# Fitting a minibinder to bacterial arsenate reductase

This site on bacterial arsenate reductase posed a mixed chemical problem. Formed largely from loops, it placed acidic and basic side chains beside exposed backbone and hydrophobic patches. A binder had to cover the nonpolar surface while compensating the polar groups for any water it displaced.

Target sequence: MSNSSVKSILFVCTGNSCRSQMAEGWVRKLKGDILAPQSAGIEKHGIDPKAVKVMSEVGVDISKQQSKLLSELSEKDFDYIVTICNDANEKCPVFPGKAKRLHHGFDNPPVLARKTKSEEEALTIYRRVRDEIREFVEKMTNNLR

Starting binder, 63 residues long: NEEEEEYDYEYEGYSPRERRYIRAKDILGYLLWAYPTYLSEEERREFERRIEERRRIIRELQQ

The two are predicted to dock like this:
């Protein structure tokens, strides 16, 4: 467990508003002693209030995290990069360097929520994806070296 | 297209035209950020196409 070297990890989705923000929050909460998480997107859409709400329900505060562009990052050298693209038309970013690249597609809650008829139905989708991301983070760190 | 995109909390006070312009600039920034590094020939050609497309959109929306 105790490692003098904390590894850096970057989560990427299109707008950096929901899925990658949740992933950043889960890593910070669950694995902050071994991973330093950041997140970014190819667009900057601002943090999704429903993502903030559902994460707070499980004790993870992402309200101070920021939606960021990849081009705004001062650091390009990450140990791990995780792409969260779930749409074939949503081209996953290409990253230079020696980062270990992982990919895990998650449903996009704001897109799915547009098809719901109530706030409650929308939040149910957000909670499902929130919990799928938690499980991914837990599993992913079991496979890291 | 834009009807299936996430809501844009970052630029809420902007018109659809302004948001389209800003998004084109943001995507161009990513493409330029990634372009000068470690791309395969196929990736390079695709990036060049997308760069040209975003520059064209920006020019059209500036005028």
């Amino acid at each position: 467990m105790s490692n003098s070297s904390v590894k850096s990890i970057l989560f990427v989705c299109t707008g950096n508003s929901c899925r990658s923000q949740m992933a950043e929050g889960w890593v910070r909460k669950l694995k902050g002693d071994i991973l330093a998480p950041q997140s970014a997107g190819i667009e900057k859409h601002g943090i999704d209030p429903k993502a903030v709400k559902v994460m707070s329900e499980v004790g993870v505060d992402i309200s101070k995290q920021q939606s960021k562009l990849l081009s705004e990052l001062s650091e390009k050298d990450f140990d791990y990069i995780v792409t969260i693209c779930n749409d074939a038309n949503e081209k996953c970013p290409v990253f230079p360097g020696k980062a270990k690249r992982l990919h895990h597609g998650f449903d996009n809650p704001p897109v799915l929520a547009r098809k719901t008829k109530s706030e409650e139905e929308a939040l149910t989708i957000y909670r499902r994806v929130r919990d799928e991301i938690r499980e991914f983070v837990e599993k992913m760190t079991n496979n890291l070296r | 297209n834009e009807e299936e995109e996430e809501y844009d909390y970052e630029y809420e006070g902007y018109s659809p035209r302004e948001r389209r312009y800003i998004r084109a600039k943001d995507i161009l920034g990513y493409l330029l950020w990634a372009y000068p590094t470690y791309l395969s020939e196929e990736e390079r050609r695709e990036f060049e196409r997308r760069i040209e497309e975003r520059r064209r959109i920006i020019r059209e929306l500036q005028q």

Every structure and outcome described here was computed, not measured. Each trial made substitutions in the current lead, initially the starting binder, and was compared with it.

## The first helix and its neighboring loops

Trial 1 combined E4K, E5V, I27M and F47M. The binder's loop residues Glu4 and Glu5 had grazed target Arg114, its first-helix Ile27 lay against target Glu43, and its second-helix Phe47 against target Val94. Predicted binding was essentially unchanged, so the starting design stayed. Met27 moved to target Ile42, Lys4 still brushed Arg114, and Val5 and Met47 found no lasting partner. Binder Glu6 also lost its hydrogen bonds to target His45 and Asn108, without evident net cost.

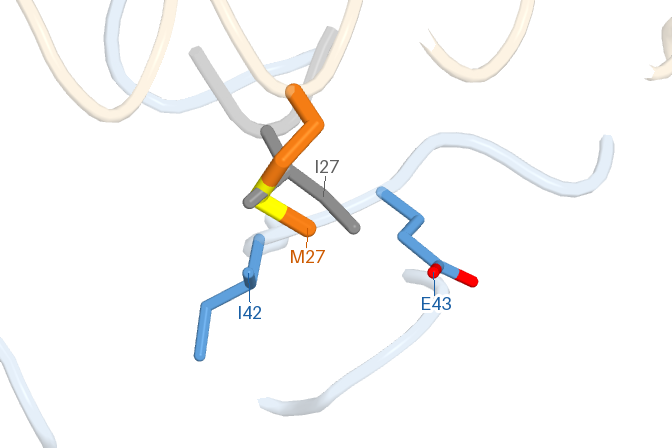
I27M near target Ile42 and Glu43, with the old side chain gray, the new one orange and target residues blue. Throughout, dashed lines are the polar contacts of just the one model drawn; the description keeps to bonds found in a majority of the models.

Trial 2 paired D26E with T37M. In the first helix, Asp26 had rested on target Leu69, while Thr37, in the following loop, only skimmed target Pro96. The variant ranked higher and became the current lead. Glu26 kept Leu69, reached target Glu43 and hydrogen-bonded to the backbone of target Lys44, while Met37 settled against Pro96. Glutamate's extra methylene and methionine's longer nonpolar chain could each have closed a gap.

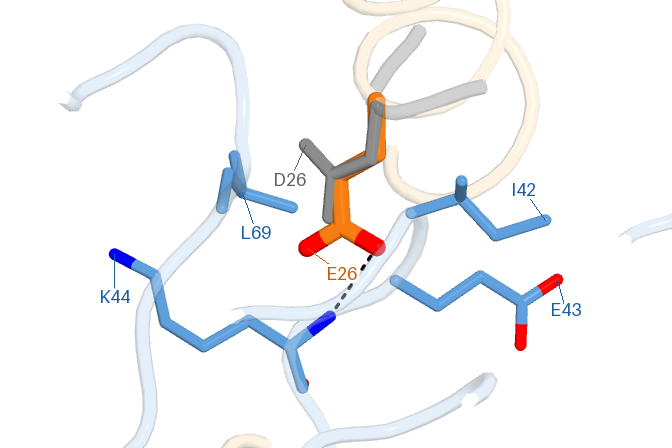
D26E beside target Glu43, Lys44 and Leu69.

Trial 3 introduced E3D and E10Y in the N-terminal loop. Glu3 had brushed target Arg114, and Glu10 lay along target Lys44 and His45, pairing backbone to backbone with the histidine. Predicted affinity decreased, and both substitutions were dropped. The variant could not be placed reliably, so no contacts were available to explain the loss.

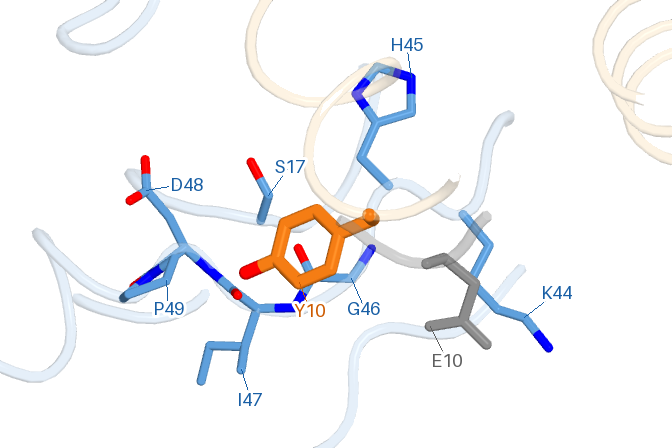
E10Y near target Lys44, His45 and Gly46, with the variant overlaid on the earlier design's pose.

Trial 4 made Y30F alone, in a first-helix ring that sat against target Ile42, Leu70 and Pro93. The ranking held steady, and tyrosine was retained. Phenylalanine kept all those contacts, suggesting that the ring mattered more than its hydroxyl.

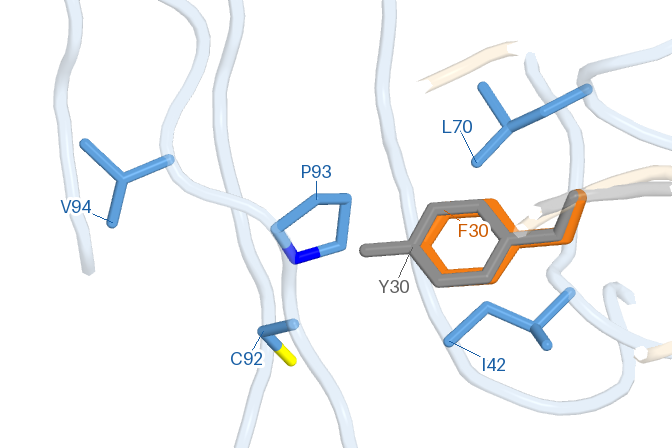
Y30F among target Ile42, Leu70 and Pro93.

## Around the target's Glu43

Trial 5 brought together D8S and I27R. Asp8 had only light contact with target Lys44 and His45, as did Ile27 with target Ile42 and Glu43. Predicted binding was stronger, and both entered the current lead. Ser8 rested on His45, while Arg27 lay against Ile42 and formed a salt bridge with Glu43. Arginine plausibly suited this spot by offering a hydrocarbon stem to one neighbor and a positive tip to the other, although this trial could not apportion credit.

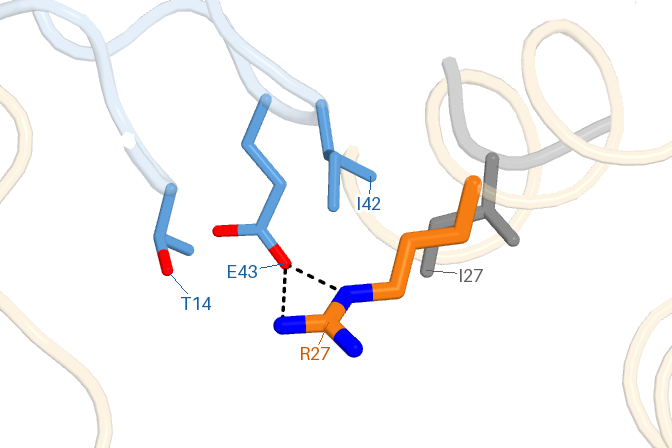
I27R next to target Ile42 and Glu43.

Trial 6 tested R23H and R50D. First-helix Arg23 had also formed a salt bridge with target Glu43, and second-helix Arg50 grazed target Lys91. Predicted affinity stayed about level, so neither was adopted. His23 touched Glu43 without the bridge, and Asp50 had no stable contact. The bridge may have been dispensable with Arg27 nearby, or offset by new hydrogen bonds from the N-terminal loop.

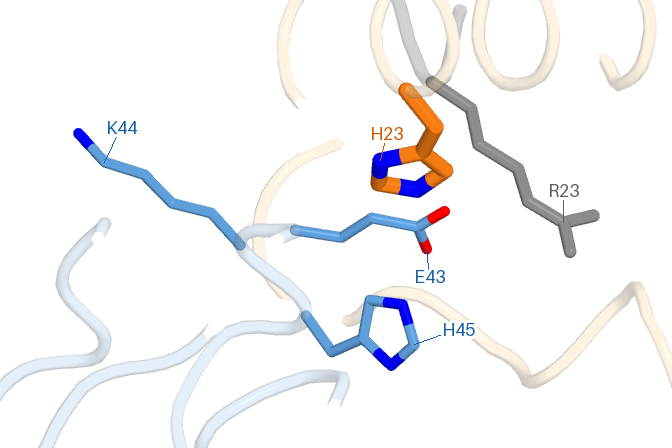
R23H near target Glu43, Lys44 and His45.

Trial 7 combined E3K and R27K. Glu3 had no consistent partner, whereas Arg27 engaged target Ile42 and Glu43. This variant ranked lower and was set aside. Lys3 remained unengaged, and Lys27 kept Ile42 but bridged to target Glu90 instead of Glu43. Positive charge alone may have been insufficient, since lysine lacks arginine's broad hydrogen-bonding head, though E3K could have contributed.

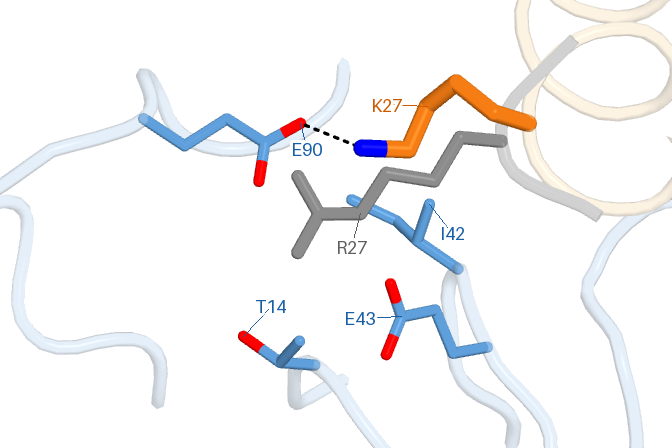
R27K among target Ile42, Glu43 and Glu90.

Trial 8 made Y11E, Y21F, E26N and M37D. Tyr11 had skimmed target Lys44, and Tyr21 had no steady contact. Glu26 touched target Glu43 and Leu69 and bonded to the Lys44 backbone, while Met37 covered target Pro96. Predicted binding weakened, leaving the current lead in place. Asn26 exchanged the backbone bond for one to Glu43, Asp37 left Pro96, Glu11 brought negative charge near Glu43, and Phe21 stayed clear of the target. Lost reach, lost packing and repulsion were all possible causes.

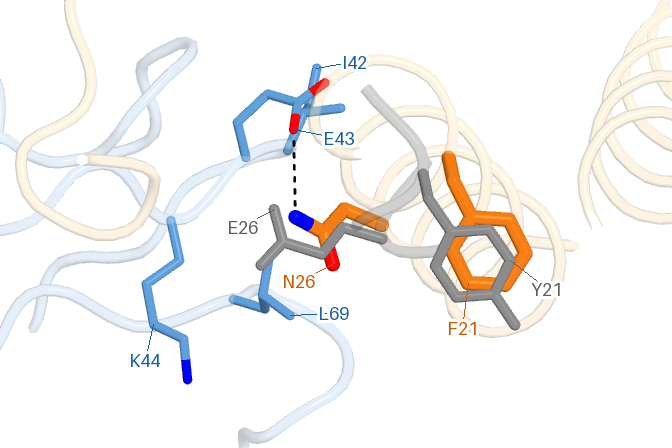
E26N and Y21F, shown with target Glu43, Lys44 and Leu69.

## The binder's loops and the helix between them

Trial 9 introduced E4D, R23H, Y38P and L39M. Glu4 had formed a salt bridge with target Arg114, and Arg23 another with target Glu43. Between the helices, Tyr38 brushed target Pro96 and Leu39 had no lasting contact. Predicted affinity increased, and all four were carried forward. Both bridges disappeared, although His23 still touched Glu43. Asp4 approached the like-charged target Asp87, Pro38 and Met39 grazed target Val94, and binder Glu5 gained a backbone hydrogen bond to Arg114. These contacts hardly explained the gain; proline may have stiffened the connecting loop.

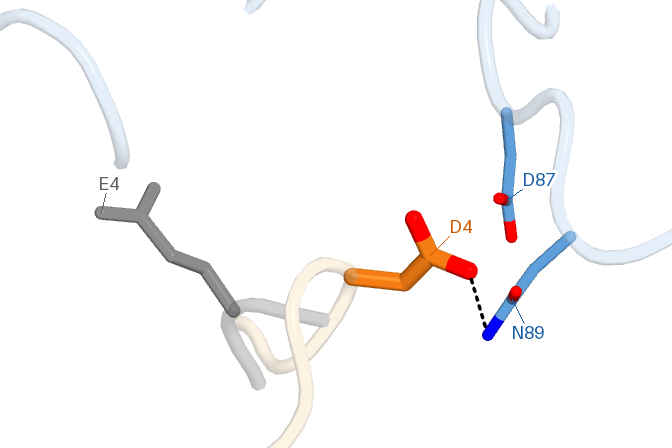
E4D near target Asp87 and Asn89, with the old binder overlaid on the new pose.

Trial 10 paired E3M with E26D. Glu3 now hydrogen-bonded to target Asn89, and Glu26 spanned target Glu43, Lys44 and Leu69. The pair ranked lower and was discarded. Met3 lost contact, and Asp26 retained only Leu69. Aspartate seemed too short to reach the Lys44 backbone, though losing Asn89 may also have mattered.

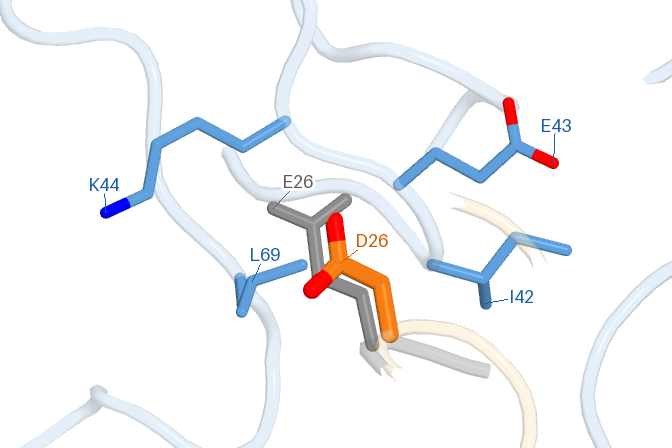
E26D beside target Glu43, Lys44 and Leu69.

Trial 11 combined H23R, E26D, M37L and R54Q. His23 had rested on target Glu43, Glu26 reached the target's Lys44 backbone, Met37 lay on target Pro96, and second-helix Arg54 had no steady partner. Predicted binding was weaker, so the current lead stood. Arg23 kept Glu43, Leu37 touched Pro96 and target Lys76, and Gln54 stayed unengaged. Asp26 again held only target Leu69, making its shorter reach the likeliest cause.

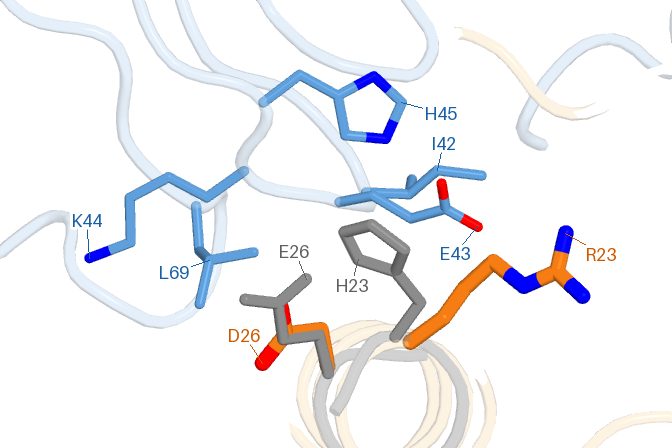
E26D and H23R near target Glu43, Lys44, His45 and Leu69.

Trial 12 made E6F and E10F. Both glutamates had hydrogen-bonded to target His45, Glu10 through its backbone. Predicted affinity decreased sharply, and neither substitution was kept. No dependable pose emerged. Bulky rings may have disturbed the loop's fit along this polar stretch, but there were no contacts to confirm it.

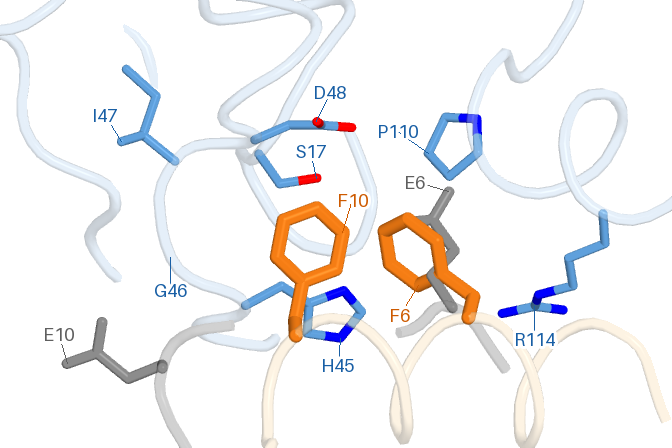
E6F and E10F near target Ser17, His45 and Pro110, with the variant overlaid on the earlier design's pose.

Trial 13 joined E26N with R27I. Glu26 had bonded to the target's Lys44 backbone, and Arg27 now bridged both target Glu43 and Glu90. The variant ranked far lower and was not adopted. Asn26 hydrogen-bonded to Glu43 instead, and Ile27 touched only target Ile42. Losing neighboring polar anchors together probably outweighed the hydrogen bonds gained elsewhere.

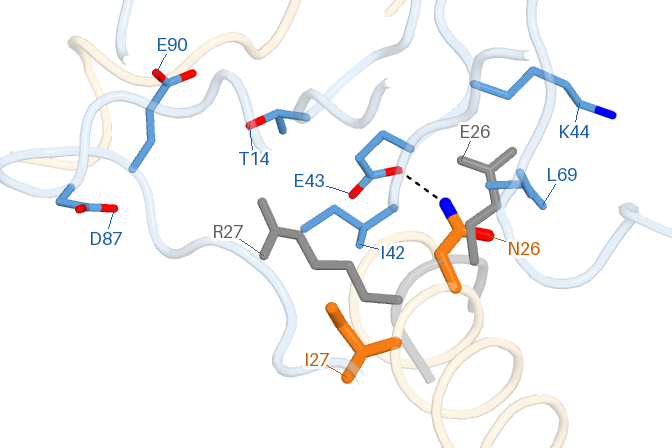
E26N and R27I among target Ile42, Glu43, Lys44 and Glu90.

Trial 14 tested D4E with R27I. Asp4 had sat near target Asp87, and Arg27 held its salt bridges to target Glu43 and Glu90. Predicted binding weakened, and the current lead was unchanged. Glu4 escaped the like-charge pairing but merely brushed target Arg114, while Ile27 kept only target Ile42. The missing bridges were the more plausible explanation.

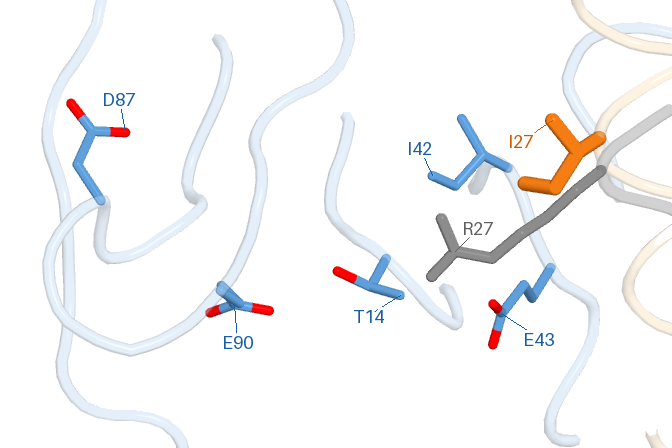
R27I near target Ile42, Glu43 and Glu90.

## The N-terminal loop and the second helix

Trial 15 introduced S8T and Y9N. Ser8 had touched target His45. Tyr9 paired with that residue's backbone, covered target Gly46, Asp48 and Pro49, and hydrogen-bonded to Asp48. Predicted affinity decreased, so both were dropped. Thr8 preserved its contact, but Asn9 only skimmed His45. Although binder Tyr11 moved in against target Lys44 and His45, it apparently could not replace the lost ring and backbone pairing.

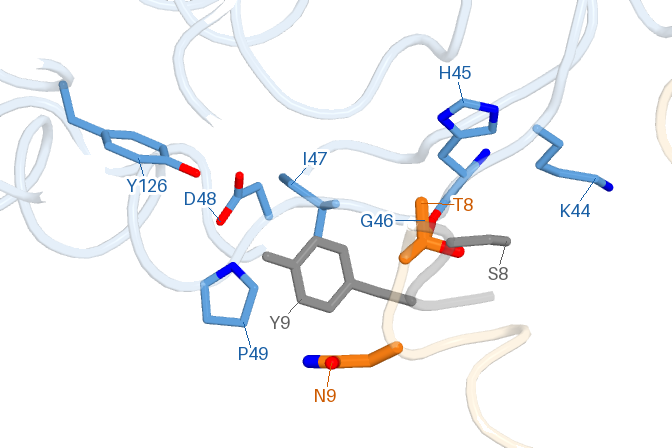
Y9N and S8T along target His45, Gly46, Asp48 and Pro49.

Trial 16 paired D4N with R27I, replacing the aspartate near target Asp87 and the arginine bridging target Glu43 and Glu90. It ranked lower and was set aside. Neutral Asn4 lightly touched target Asn89, Val111 and Arg114, while Ile27 again kept only target Ile42 and binder Glu6 drew near the like-charged Glu90. The repeated losses with R27I, in differing company, pointed to arginine's importance.

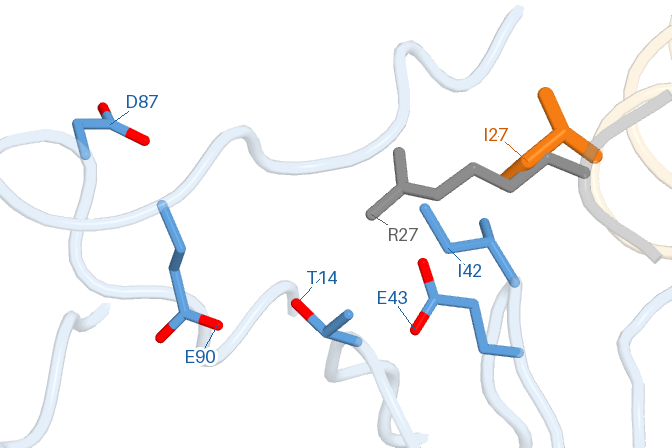
R27I with target Ile42, Glu43, Asp87 and Glu90.

Trial 17 made E5F and E6D. Glu5 had formed a backbone hydrogen bond with target Arg114, and Glu6 a hydrogen bond with target His45. Predicted binding was much weaker, and the current lead remained. The binder shifted, leaving Phe5 brushing target Asn89 and Glu90 and Asp6 barely reaching Arg114. Added bulk, shortened reach or both may have unseated the loop.

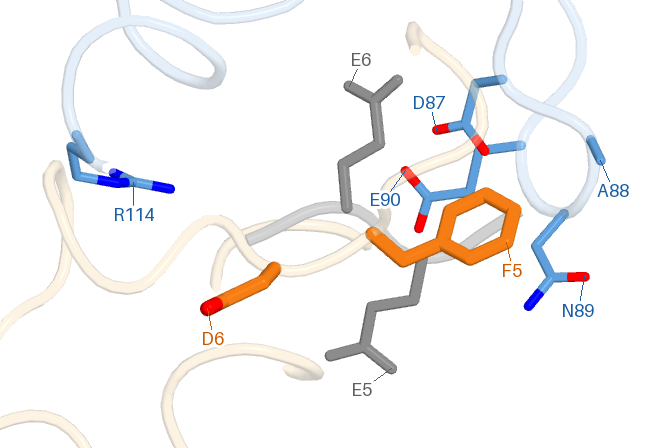
E6D and E5F near target Asn89, Glu90 and Arg114, with the old binder overlaid on the new pose.

Trial 18 made S8D alone, at the serine resting on target His45. Predicted affinity hardly moved, and serine stayed. Asp8 made the same contact. This tolerance suggested that the gain in trial 5 had come mainly from I27R.

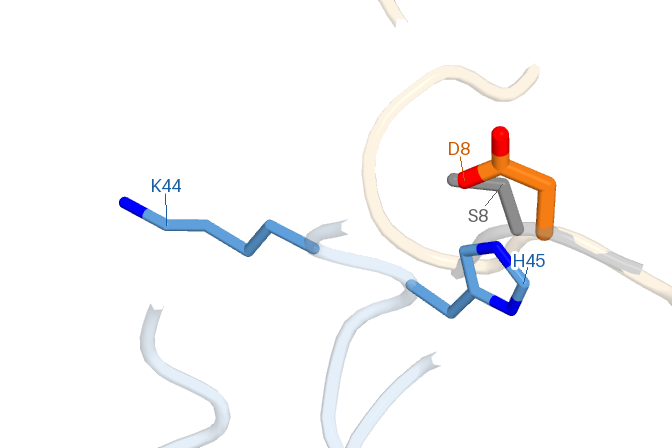
S8D beside target Lys44 and His45.

Trial 19 made R54E, at a second-helix arginine with no stable target contact. The variant ranked higher and became the current lead. Glu54 also stayed off the target, but binder Tyr30, Trp33 and Phe47 gained contacts with target Phe95, Lys76 and Pro96, respectively. The latter two had also appeared in lower-ranking variants, so contacts offered little explanation. An indirect effect on charge balance or helix placement was possible.

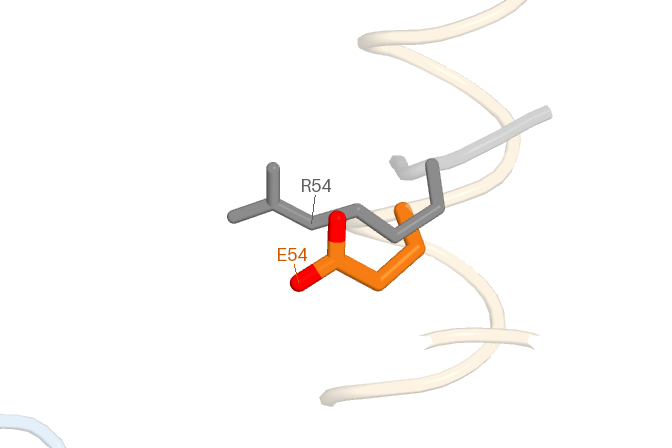
R54E, with no target residue close enough to be drawn.

## The assembled interface

The design from trial 19 was the best overall, ranking far higher than the start with a confidently predicted interface. It carried E4D, D8S, R23H, D26E, I27R, T37M, Y38P, L39M and R54E.

Final sequence: NEEDEEYSYEYEGYSPRERRYIHAKERLGYLLWAYPMPMSEEERREFERRIEEERRIIRELQQ

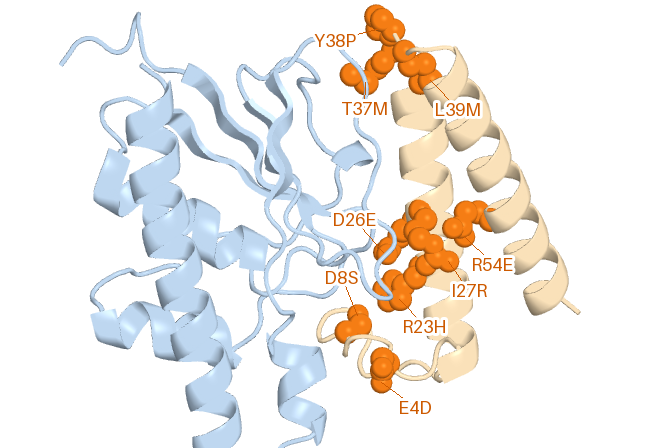
The final complex, with the target pale blue, the binder pale orange and side chains that differ from the start shown as orange spheres.

The predictions favored a first helix with long polar side chains: glutamate at binder position 26 to reach the target's Lys44 backbone, and arginine at 27 to cover target Ile42 and pair with target Glu43. Variants with aspartate or asparagine at 26, or with lysine or isoleucine replacing Arg27, ranked lower, though always alongside other substitutions.

Along target His45, they favored keeping binder Glu6, Tyr9 and Glu10, which supplied packing and hydrogen bonds, while position 8 accepted serine or aspartate. Variants with new aromatic rings at 5, 6 or 10, a shortened side chain at 6, or asparagine at 9 all had weaker predicted binding.

The target's hydrophobic patch, from Leu70 to Val94, Phe95 and Pro96, was covered by a ring at binder position 30, either tyrosine or phenylalanine, together with the untested Trp33 and with Met37, Met39 and Phe47. Away from direct contact, the predictions preferred glutamate to arginine at 54. Overall, they favored nonpolar cover over that patch, polar side chains long enough to meet their partners, and no added bulk in the loop beside target His45.